# Side-chain replacements in a nanobody against a TfoX domain protein

The target is a TfoX N-terminal domain-containing protein from Chloroflexota.

Target sequence: MAYNQTLAERVHTILKDEGVVEKKMFGGVDYLLNGNMACGVHGENLIVRVGEERYEEILTHPLAKPFDLTGKPMTGWVEILPTGTSRDVDLAGWVRTGIAYARSLPSKK

Starting nanobody, numbered sequentially along the chain: QLQLVESGGGLVQAGGSMRLSCAASRNIDSYFMGWHRQAPGKQRELVAKIYDDFIDYADSVKGRFTISRDNTKNTVYLQMNSLKVEDTAVYYCAALPYNLTLGYWGQGTQVTVSS

The predicted pose of the binder on its target:
């Protein structure tokens, strides 16, 4: 698998009681709440779904950049560079941000 | 509650220079600071951001724009050199709290670059 498994284990620990479903895929692992992706680990980076309302303000963060899955940035999704997740408090802040947004969405079946 | 006020915009010829200022109503030590812009009919886009030693720029402005801050004045600056017509936009200052709660925006300052 082409993703940082230590980072994924840290994310799993934060999310273990949140009712998320883990979905492994080529190049990454995603964490879904009620069918909506909250965050994921792809390569060395954390991916966080922050939503369109907060997208531009979140990009003010020095270690946040647009997430690009298919050659185009996905509005509402950010990629967090490894130094932005090295401390547990920082990782937890990002993961909780993604969970908060995912919780605000209608459930998917 | 943080208030941000941009200033320094106006009309400038292509190839010219301009400096924008963003004055904060309170201490900005616990905020990530940045400049964004919105051209007519386009989405707002990040221009530059600064945190301690971290500085980053949009590709379209690298080498031409410089962001800086003066903590004694609670002010962030954007020095814009070699201005192009496509730099014409409303420029907004943004402050994002370190704890990632809701951020703050200024009301913007217009920059118009004439050919």
């Amino acid at each position: 698998m082409a993703y940082n498994q230590t980072l994924a284990e840290r994310v799993h620990t934060i999310l273990k009681d949140e009712g998320v479903v883990e979905k492994k895929m080529f190049g990454g692992v995603d964490y879904l709440l009620n069918g909506n992706m909250a965050c994921g680990v792809h390569g060395e980076n954390l991916i966080v779904r922050v939503g369109e309302e907060r997208y531009e303000e979140i990009l003010t963060h020095p270690l946040a950049k647009p997430f690009d899955l298919t050659g185009k940035p996905m509005t509402g999704w950010v990629e967090i560079l490894p130094t932005g997740t090295s401390r547990d408090v920082d990782l937890a802040g990002w993961v909780r941000t993604g969970i908060a947004y995912a919780r605000s969405l209608p459930s998917k079946k | 509650q943080l208030q941000l006020v941009e200033s320094g915009g106006g009309l400038v010829q292509a190839g010219g220079s301009m400096r924008l200022s963003c004055a904060a109503s309170r201490n900005i030590d616990s905020y990530f600071m940045g400049w964004h812009r919105q051209a007519p009919g386009k989405q707002r886009e990040l221009v530059a951001k600064i945190y301690d030693d971290f500085i980053d720029y949009a590709d379209s402005v690298k080498g031409r724009f410089t962001i800086s801050r003066d903590n004694t004045k609670n002010t962030v600056y954007l020095q814009m050199n070699s201005l192009k017509v496509e730099d014409t936009a409303v420029y907004y200052c943004a402050a994002l709290p370190y704890n990632l709660t809701l951020g703050y925006w200024g009301q913007g300052t217009q920059v118009t670059v004439s050919s």

None of these binders has been made or assayed, and all structures and binding outcomes are computed predictions.

## Trial 1: phenylalanine 32 to leucine, leucine 96 to glycine

The starting design is the first template, the best binder so far. Its Phe32, in CDR1, rests against target Thr60, His61 and Pro62, and its Leu96, in CDR3, against target Glu57, Ile58, Thr60 and His61. If both replacements are introduced, binding is predicted to weaken. The variant cannot be placed reliably on the target, perhaps because two smaller side chains leave their shared patch underfilled.

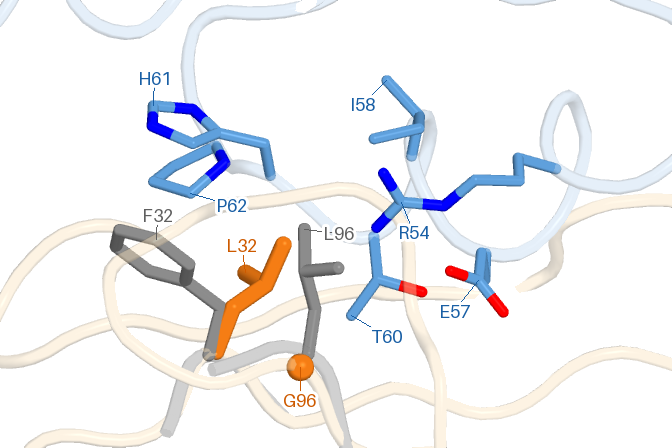
Leucine 96 to glycine and phenylalanine 32 to leucine are overlaid on the template's pose, with old side chains gray, new ones orange, and target residues, including Thr60, His61 and Pro62, blue. Only one of the repeated predictions is pictured each time, with dashes for its possible hydrogen bonds; a bond that most other predictions lack is treated as absent in the text.

## Trial 2: methionine 33 to leucine, aspartate 52 to lysine

Binder Met33 only grazes target Thr60, and Asp52, in CDR2, makes no lasting contact. The binder with both replacements is predicted to be far stronger than the template, and takes its place. Leu33 still grazes Thr60 and Lys52 finds no steady partner, so the contacts do not explain the gain.

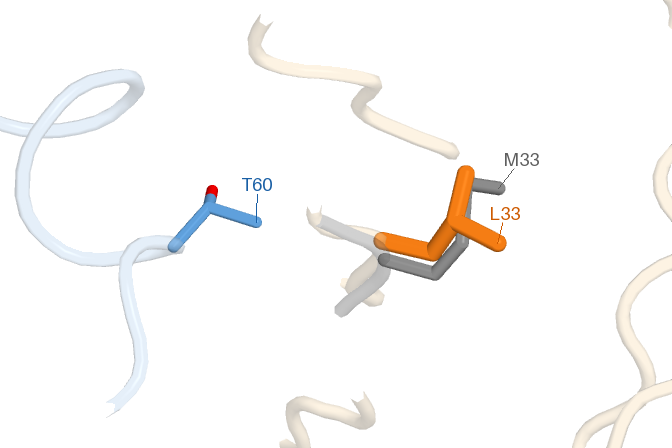
Methionine 33 to leucine is shown beside target Thr60.

## Trial 3: phenylalanine 32 to glutamine

Binder Phe32 covers target Thr60, His61 and Pro62, where a helix gives way to a loop. Against the target, the glutamine variant is predicted to perform far worse than the template. No dependable complex emerges. A flexible, polar amide is probably a poor substitute for a broad ring beside histidine and proline.

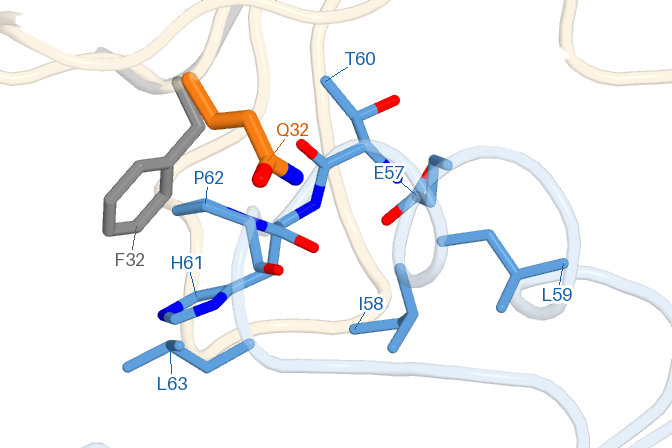
Phenylalanine 32 to glutamine is overlaid on the template's pose near target Thr60, His61 and Pro62.

## Trial 4: leucine 33 to proline, phenylalanine 54 to serine, leucine 96 to phenylalanine

In the template, Leu33 brushes target Thr60, Phe54 lies against target Pro62, and Leu96 meets target Ile58 and His61. With these three replacements, predicted affinity falls sharply. The binder's placement becomes uncertain. Proline may distort the backbone, serine may forfeit packing and phenylalanine may crowd the helix, but these effects cannot be separated.

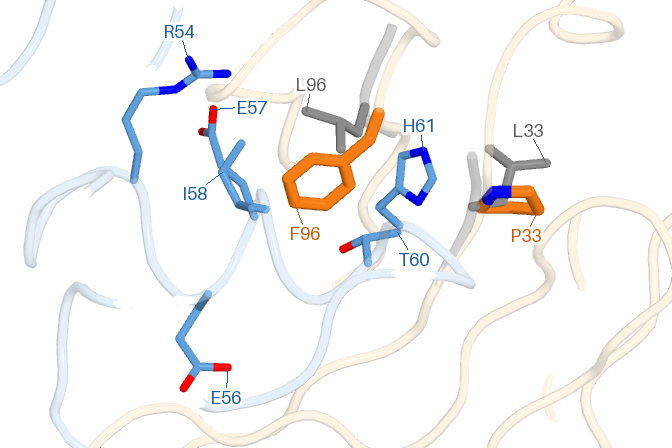
Leucine 96 to phenylalanine and leucine 33 to proline are overlaid on the template's pose near target Ile58, Thr60 and His61.

## Trial 5: phenylalanine 54 to arginine, leucine 96 to phenylalanine

Binder Phe54 contacts target Pro62, while Leu96 contacts target Ile58 and His61. If these replacements are made together, the expected result is severe impairment. The model settles on no clear arrangement. A large loss thus occurs without proline 33, possibly from putting charge beside the nonpolar Pro62, excess bulk at position 96, or both.

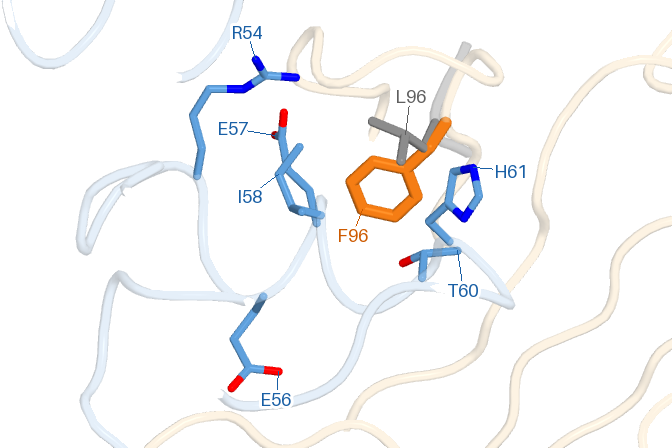
Leucine 96 to phenylalanine is overlaid on the template's pose near target Glu57, Ile58 and His61.

## Trial 6: phenylalanine 32 to histidine, leucine 96 to isoleucine, glycine 103 to valine

Binder Phe32 and Leu96 both pack around target His61, and the backbone of Gly103 hydrogen-bonds to target Glu57. The binder with all three replacements is predicted to be much weaker than the template. Its contacts cannot be assigned. Histidine adds polarity, while isoleucine and valine branch close to the backbone and may disturb CDR3; any of these could contribute.

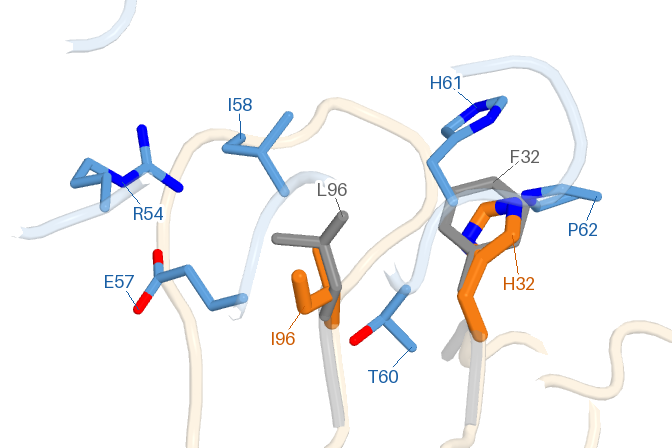
Leucine 96 to isoleucine and phenylalanine 32 to histidine are overlaid on the template's pose near target Ile58, His61 and Pro62.

## Trial 7: tyrosine 51 to phenylalanine, leucine 96 to valine, leucine 100 to tyrosine

Binder Tyr51 leans on target Pro62, and Leu96 on target Ile58 and His61. Leu100, in CDR3, packs against target Trp94 and forms a backbone hydrogen bond with target Arg54. This variant is expected to perform far worse than the template. No reliable binding geometry is found. The lost hydroxyl, the shorter residue at 96 and the larger ring at 100 are all possible causes.

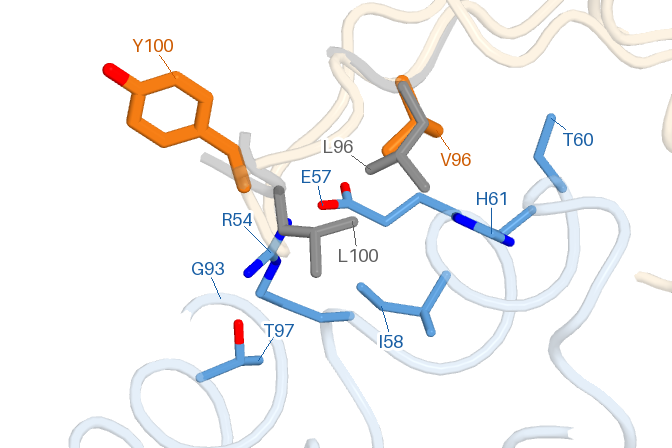
Leucine 100 to tyrosine and leucine 96 to valine are overlaid on the template's pose near target Arg54, Ile58 and His61.

## Trial 8: leucine 102 to arginine

Binder Leu102, in CDR3, lies against target Arg54. With arginine here, predicted affinity improves, and the variant becomes the template. Arg102 makes only glancing contact with target Arg54 and Glu57. A long, charged side chain may suit this polar surface better than leucine, particularly near the acidic Glu57, although no steady salt bridge appears.

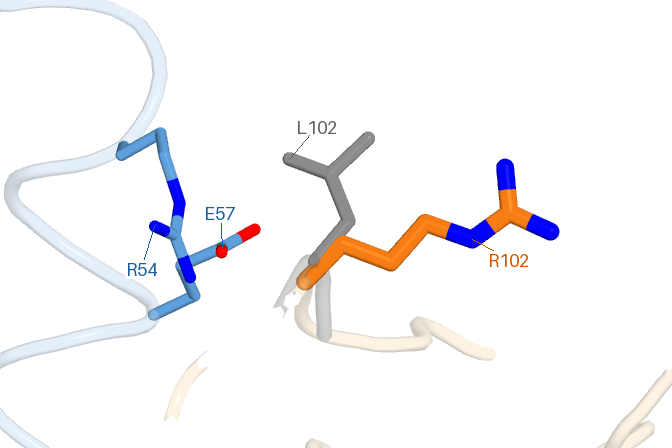
Leucine 102 to arginine is shown with target Arg54 and Glu57.

## Trial 9: leucine 100 to aspartate

Binder Leu100 meets target Trp94 and bonds through its backbone to target Arg54. If aspartate is introduced, binding is predicted to suffer greatly. The variant has no well-defined position on the target. Stripping water from a carboxylate beside tryptophan is probably costly, and the nearby arginine apparently does not compensate.

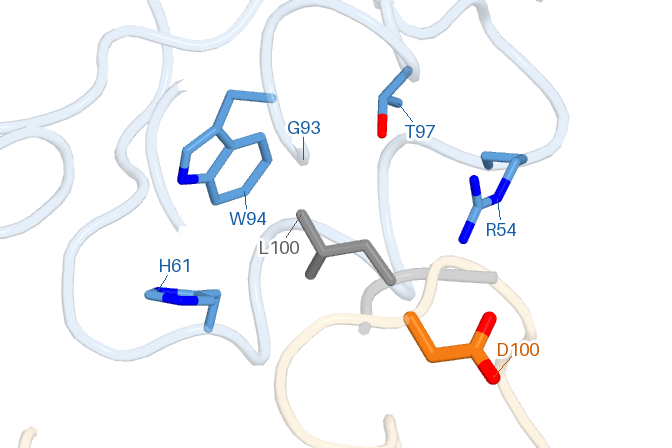
Leucine 100 to aspartate is overlaid on the template's pose near target Arg54 and Trp94.

## Trial 10: leucine 33 to phenylalanine, tyrosine 51 to tryptophan, leucine 96 to phenylalanine

Binder Leu33 skims target Thr60, Tyr51 meets target Pro62, and Leu96 now touches target Glu57, Ile58 and His61. The binder with these replacements is computed to be far weaker than the template. Its docking is unresolved. All three side chains grow, which suggests crowding, though none can be singled out.

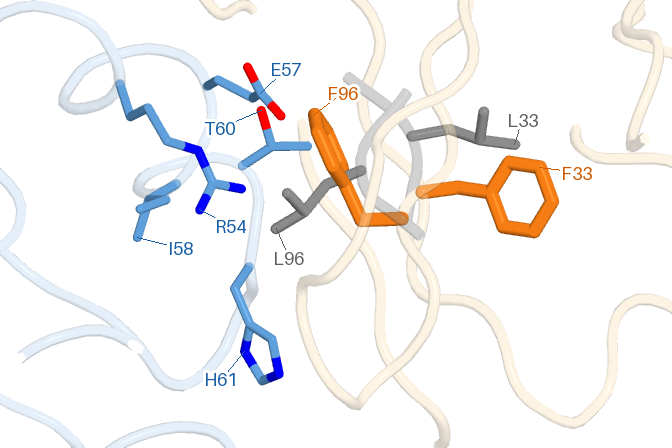
Leucine 96 to phenylalanine and leucine 33 to phenylalanine are shown with target Ile58, Thr60 and His61.

## Trial 11: leucine 100 to asparagine

Binder Leu100, which contacts target Trp94 and Arg54, gives way to a neutral amide of similar size. Against the target, this variant is predicted to fare much worse than the template. Asn100 keeps both the packing and the backbone hydrogen bond, so the contacts alone do not explain the loss. Together with aspartate, it suggests that the site prefers a nonpolar side chain.

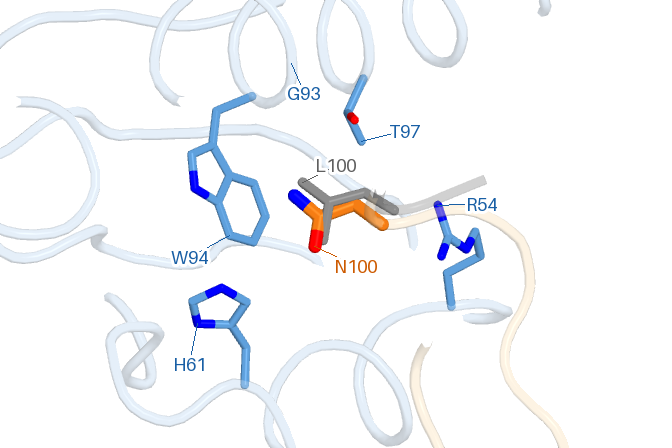
Leucine 100 to asparagine is shown with target Arg54, Gly93 and Trp94.

## Trial 12: phenylalanine 32 to serine, glycine 34 to aspartate

Binder Phe32 spans target Thr60 to Pro62, and Gly34 lightly touches Thr60. With both replacements, computed affinity drops steeply. No trustworthy complex is obtained. Serine removes the ring, and aspartate may force a charge into a space with little room for it.

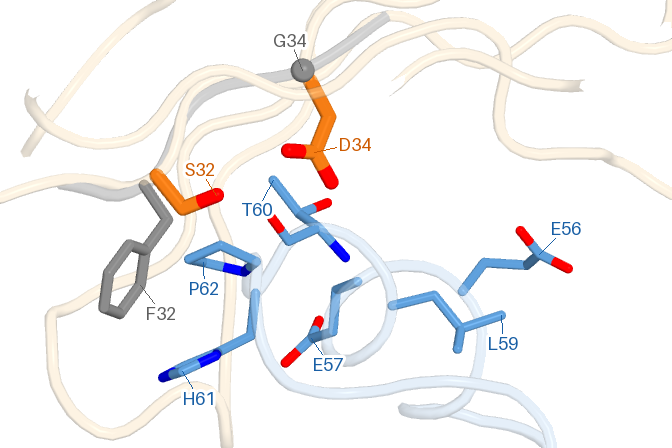
Phenylalanine 32 to serine and glycine 34 to aspartate are overlaid on the template's pose near target Thr60, His61 and Pro62.

## Trial 13: phenylalanine 32 to threonine

The ring of binder Phe32 sits on target Thr60, His61 and Pro62. If threonine takes its place, the prediction is a large impairment. Thr32 still reaches all three residues, but a small polar side chain probably covers them less fully than an aromatic face does.

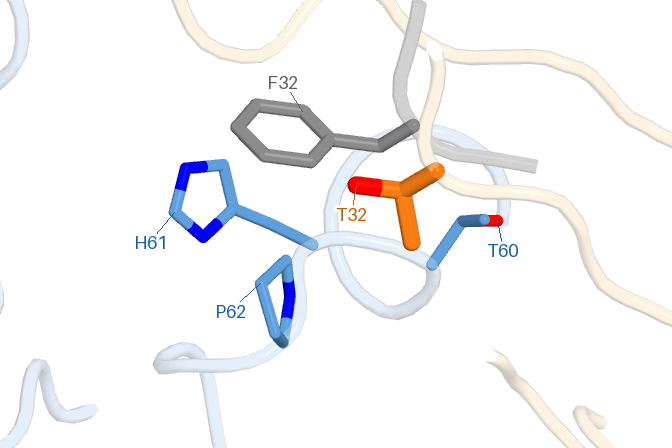
Phenylalanine 32 to threonine is shown with target Thr60, His61 and Pro62.

## Trial 14: leucine 33 to methionine, proline 97 to threonine

Binder Leu33, which grazes target Thr60, returns to its starting identity, while Pro97, in CDR3, has no regular target contact. The binder with both replacements is predicted to be weaker than the template. Contacts at these positions are unchanged. Elsewhere, binder Tyr98 gains hydrogen bonds to target Arg87 and Asp90, but binder His36 loses its bond to target Glu56, and Leu96 its packing against target Glu57. Removing proline may let the loop shift, although methionine could also account for the decline.

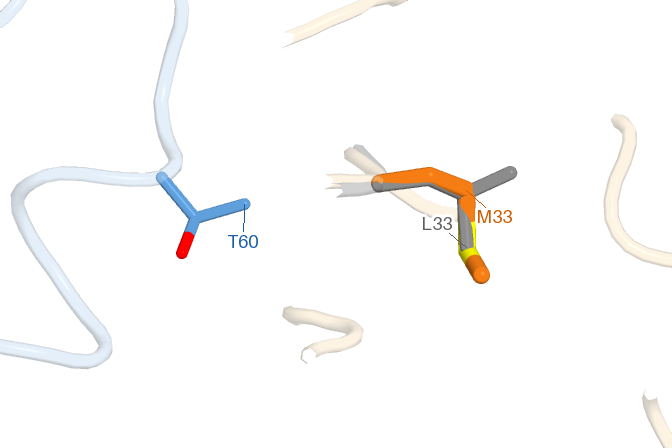
Leucine 33 to methionine is shown beside target Thr60.

## Trial 15: leucine 100 to lysine, arginine 102 to glutamine

Binder Leu100 engages target Trp94 and Arg54, while Arg102 brushes target Arg54 and Glu57. With this pair, modelled affinity worsens greatly. The binding mode is left uncertain. A charged lysine at 100 would conflict with the apparent nonpolar preference there, but losing Arg102 may also matter.

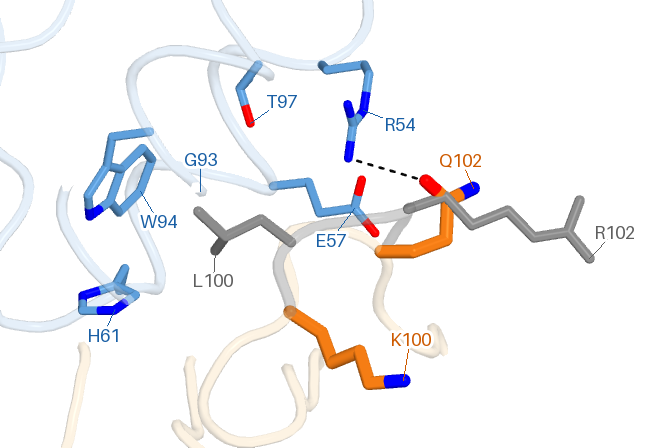
Leucine 100 to lysine and arginine 102 to glutamine are overlaid on the template's pose near target Arg54, Glu57 and Trp94.

## Trial 16: aspartate 29 to glycine, leucine 100 to isoleucine, threonine 101 to arginine

Binder Asp29, in CDR1, has no stable contact. Leu100 engages target Trp94 and Arg54, and Thr101 only just reaches Arg54 in this template. With the three replacements, predicted affinity improves, and all are carried forward. Ile100 preserves leucine's contacts and Arg101 makes a backbone hydrogen bond to target Arg54, although binder Leu96 loses its packing against target Glu57 and Ile58. Firmer backbone bonding beside a still nonpolar position 100 may help, but no single replacement can be credited.

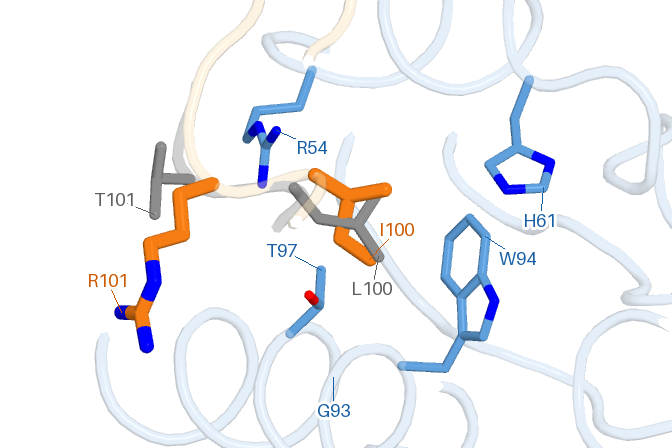
Leucine 100 to isoleucine and threonine 101 to arginine are shown with target Arg54 and Trp94.

## The accumulated replacements

The trial 16 variant is the best overall and is predicted to bind far better than the start. It carries Gly29, Leu33, Lys52, Ile100, Arg101 and Arg102, and its interface is modelled with confidence.

Final sequence: QLQLVESGGGLVQAGGSMRLSCAASRNIGSYFLGWHRQAPGKQRELVAKIYKDFIDYADSVKGRFTISRDNTKNTVYLQMNSLKVEDTAVYYCAALPYNIRRGYWGQGTQVTVSS

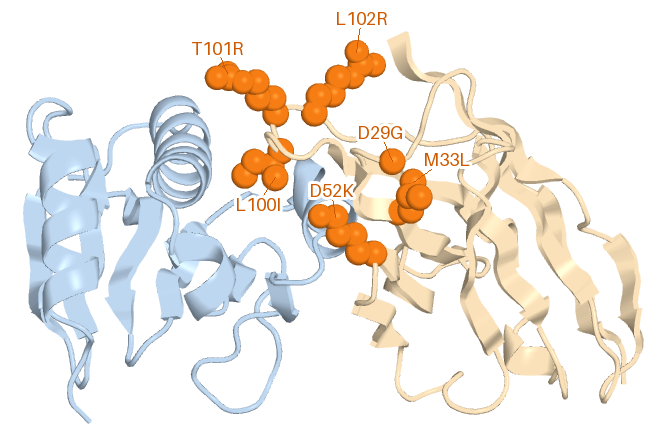
The whole final complex is shown with the target pale blue, the binder pale orange, and side chains that differ from the start as orange spheres.

## What the predictions favor

Around target Thr60, His61 and Pro62, the predictions favor aromatic and aliphatic packing. Binder position 32 prefers phenylalanine to glutamine or threonine. Tyr51 and Phe54 against Pro62, and Leu96 against His61, are also best retained, although they are replaced only in combinations.

Against target Trp94, binder position 100 favors a medium-sized nonpolar residue, leucine or isoleucine. Near target Arg54 and Glu57, position 102 favors arginine over leucine, while the backbones of binder residues 100, 101 and 103 supply the hydrogen bonds.

Several binder residues that are never varied complete the modelled interface. Lys49 bonds to the backbone of target Leu59, His61 and Ala64, His36 to target Glu56 and Thr60, and Tyr98 to target Arg87 and Asp90. The Leu46 backbone bonds to target Glu56, and Trp105 rests against target Glu56 and Glu57.

The predictions argue against smaller polar residues at 32, polar or charged residues at 100 and, less certainly, any change of size or branching at 96. They favor preserving this packing and varying the positions at its edge.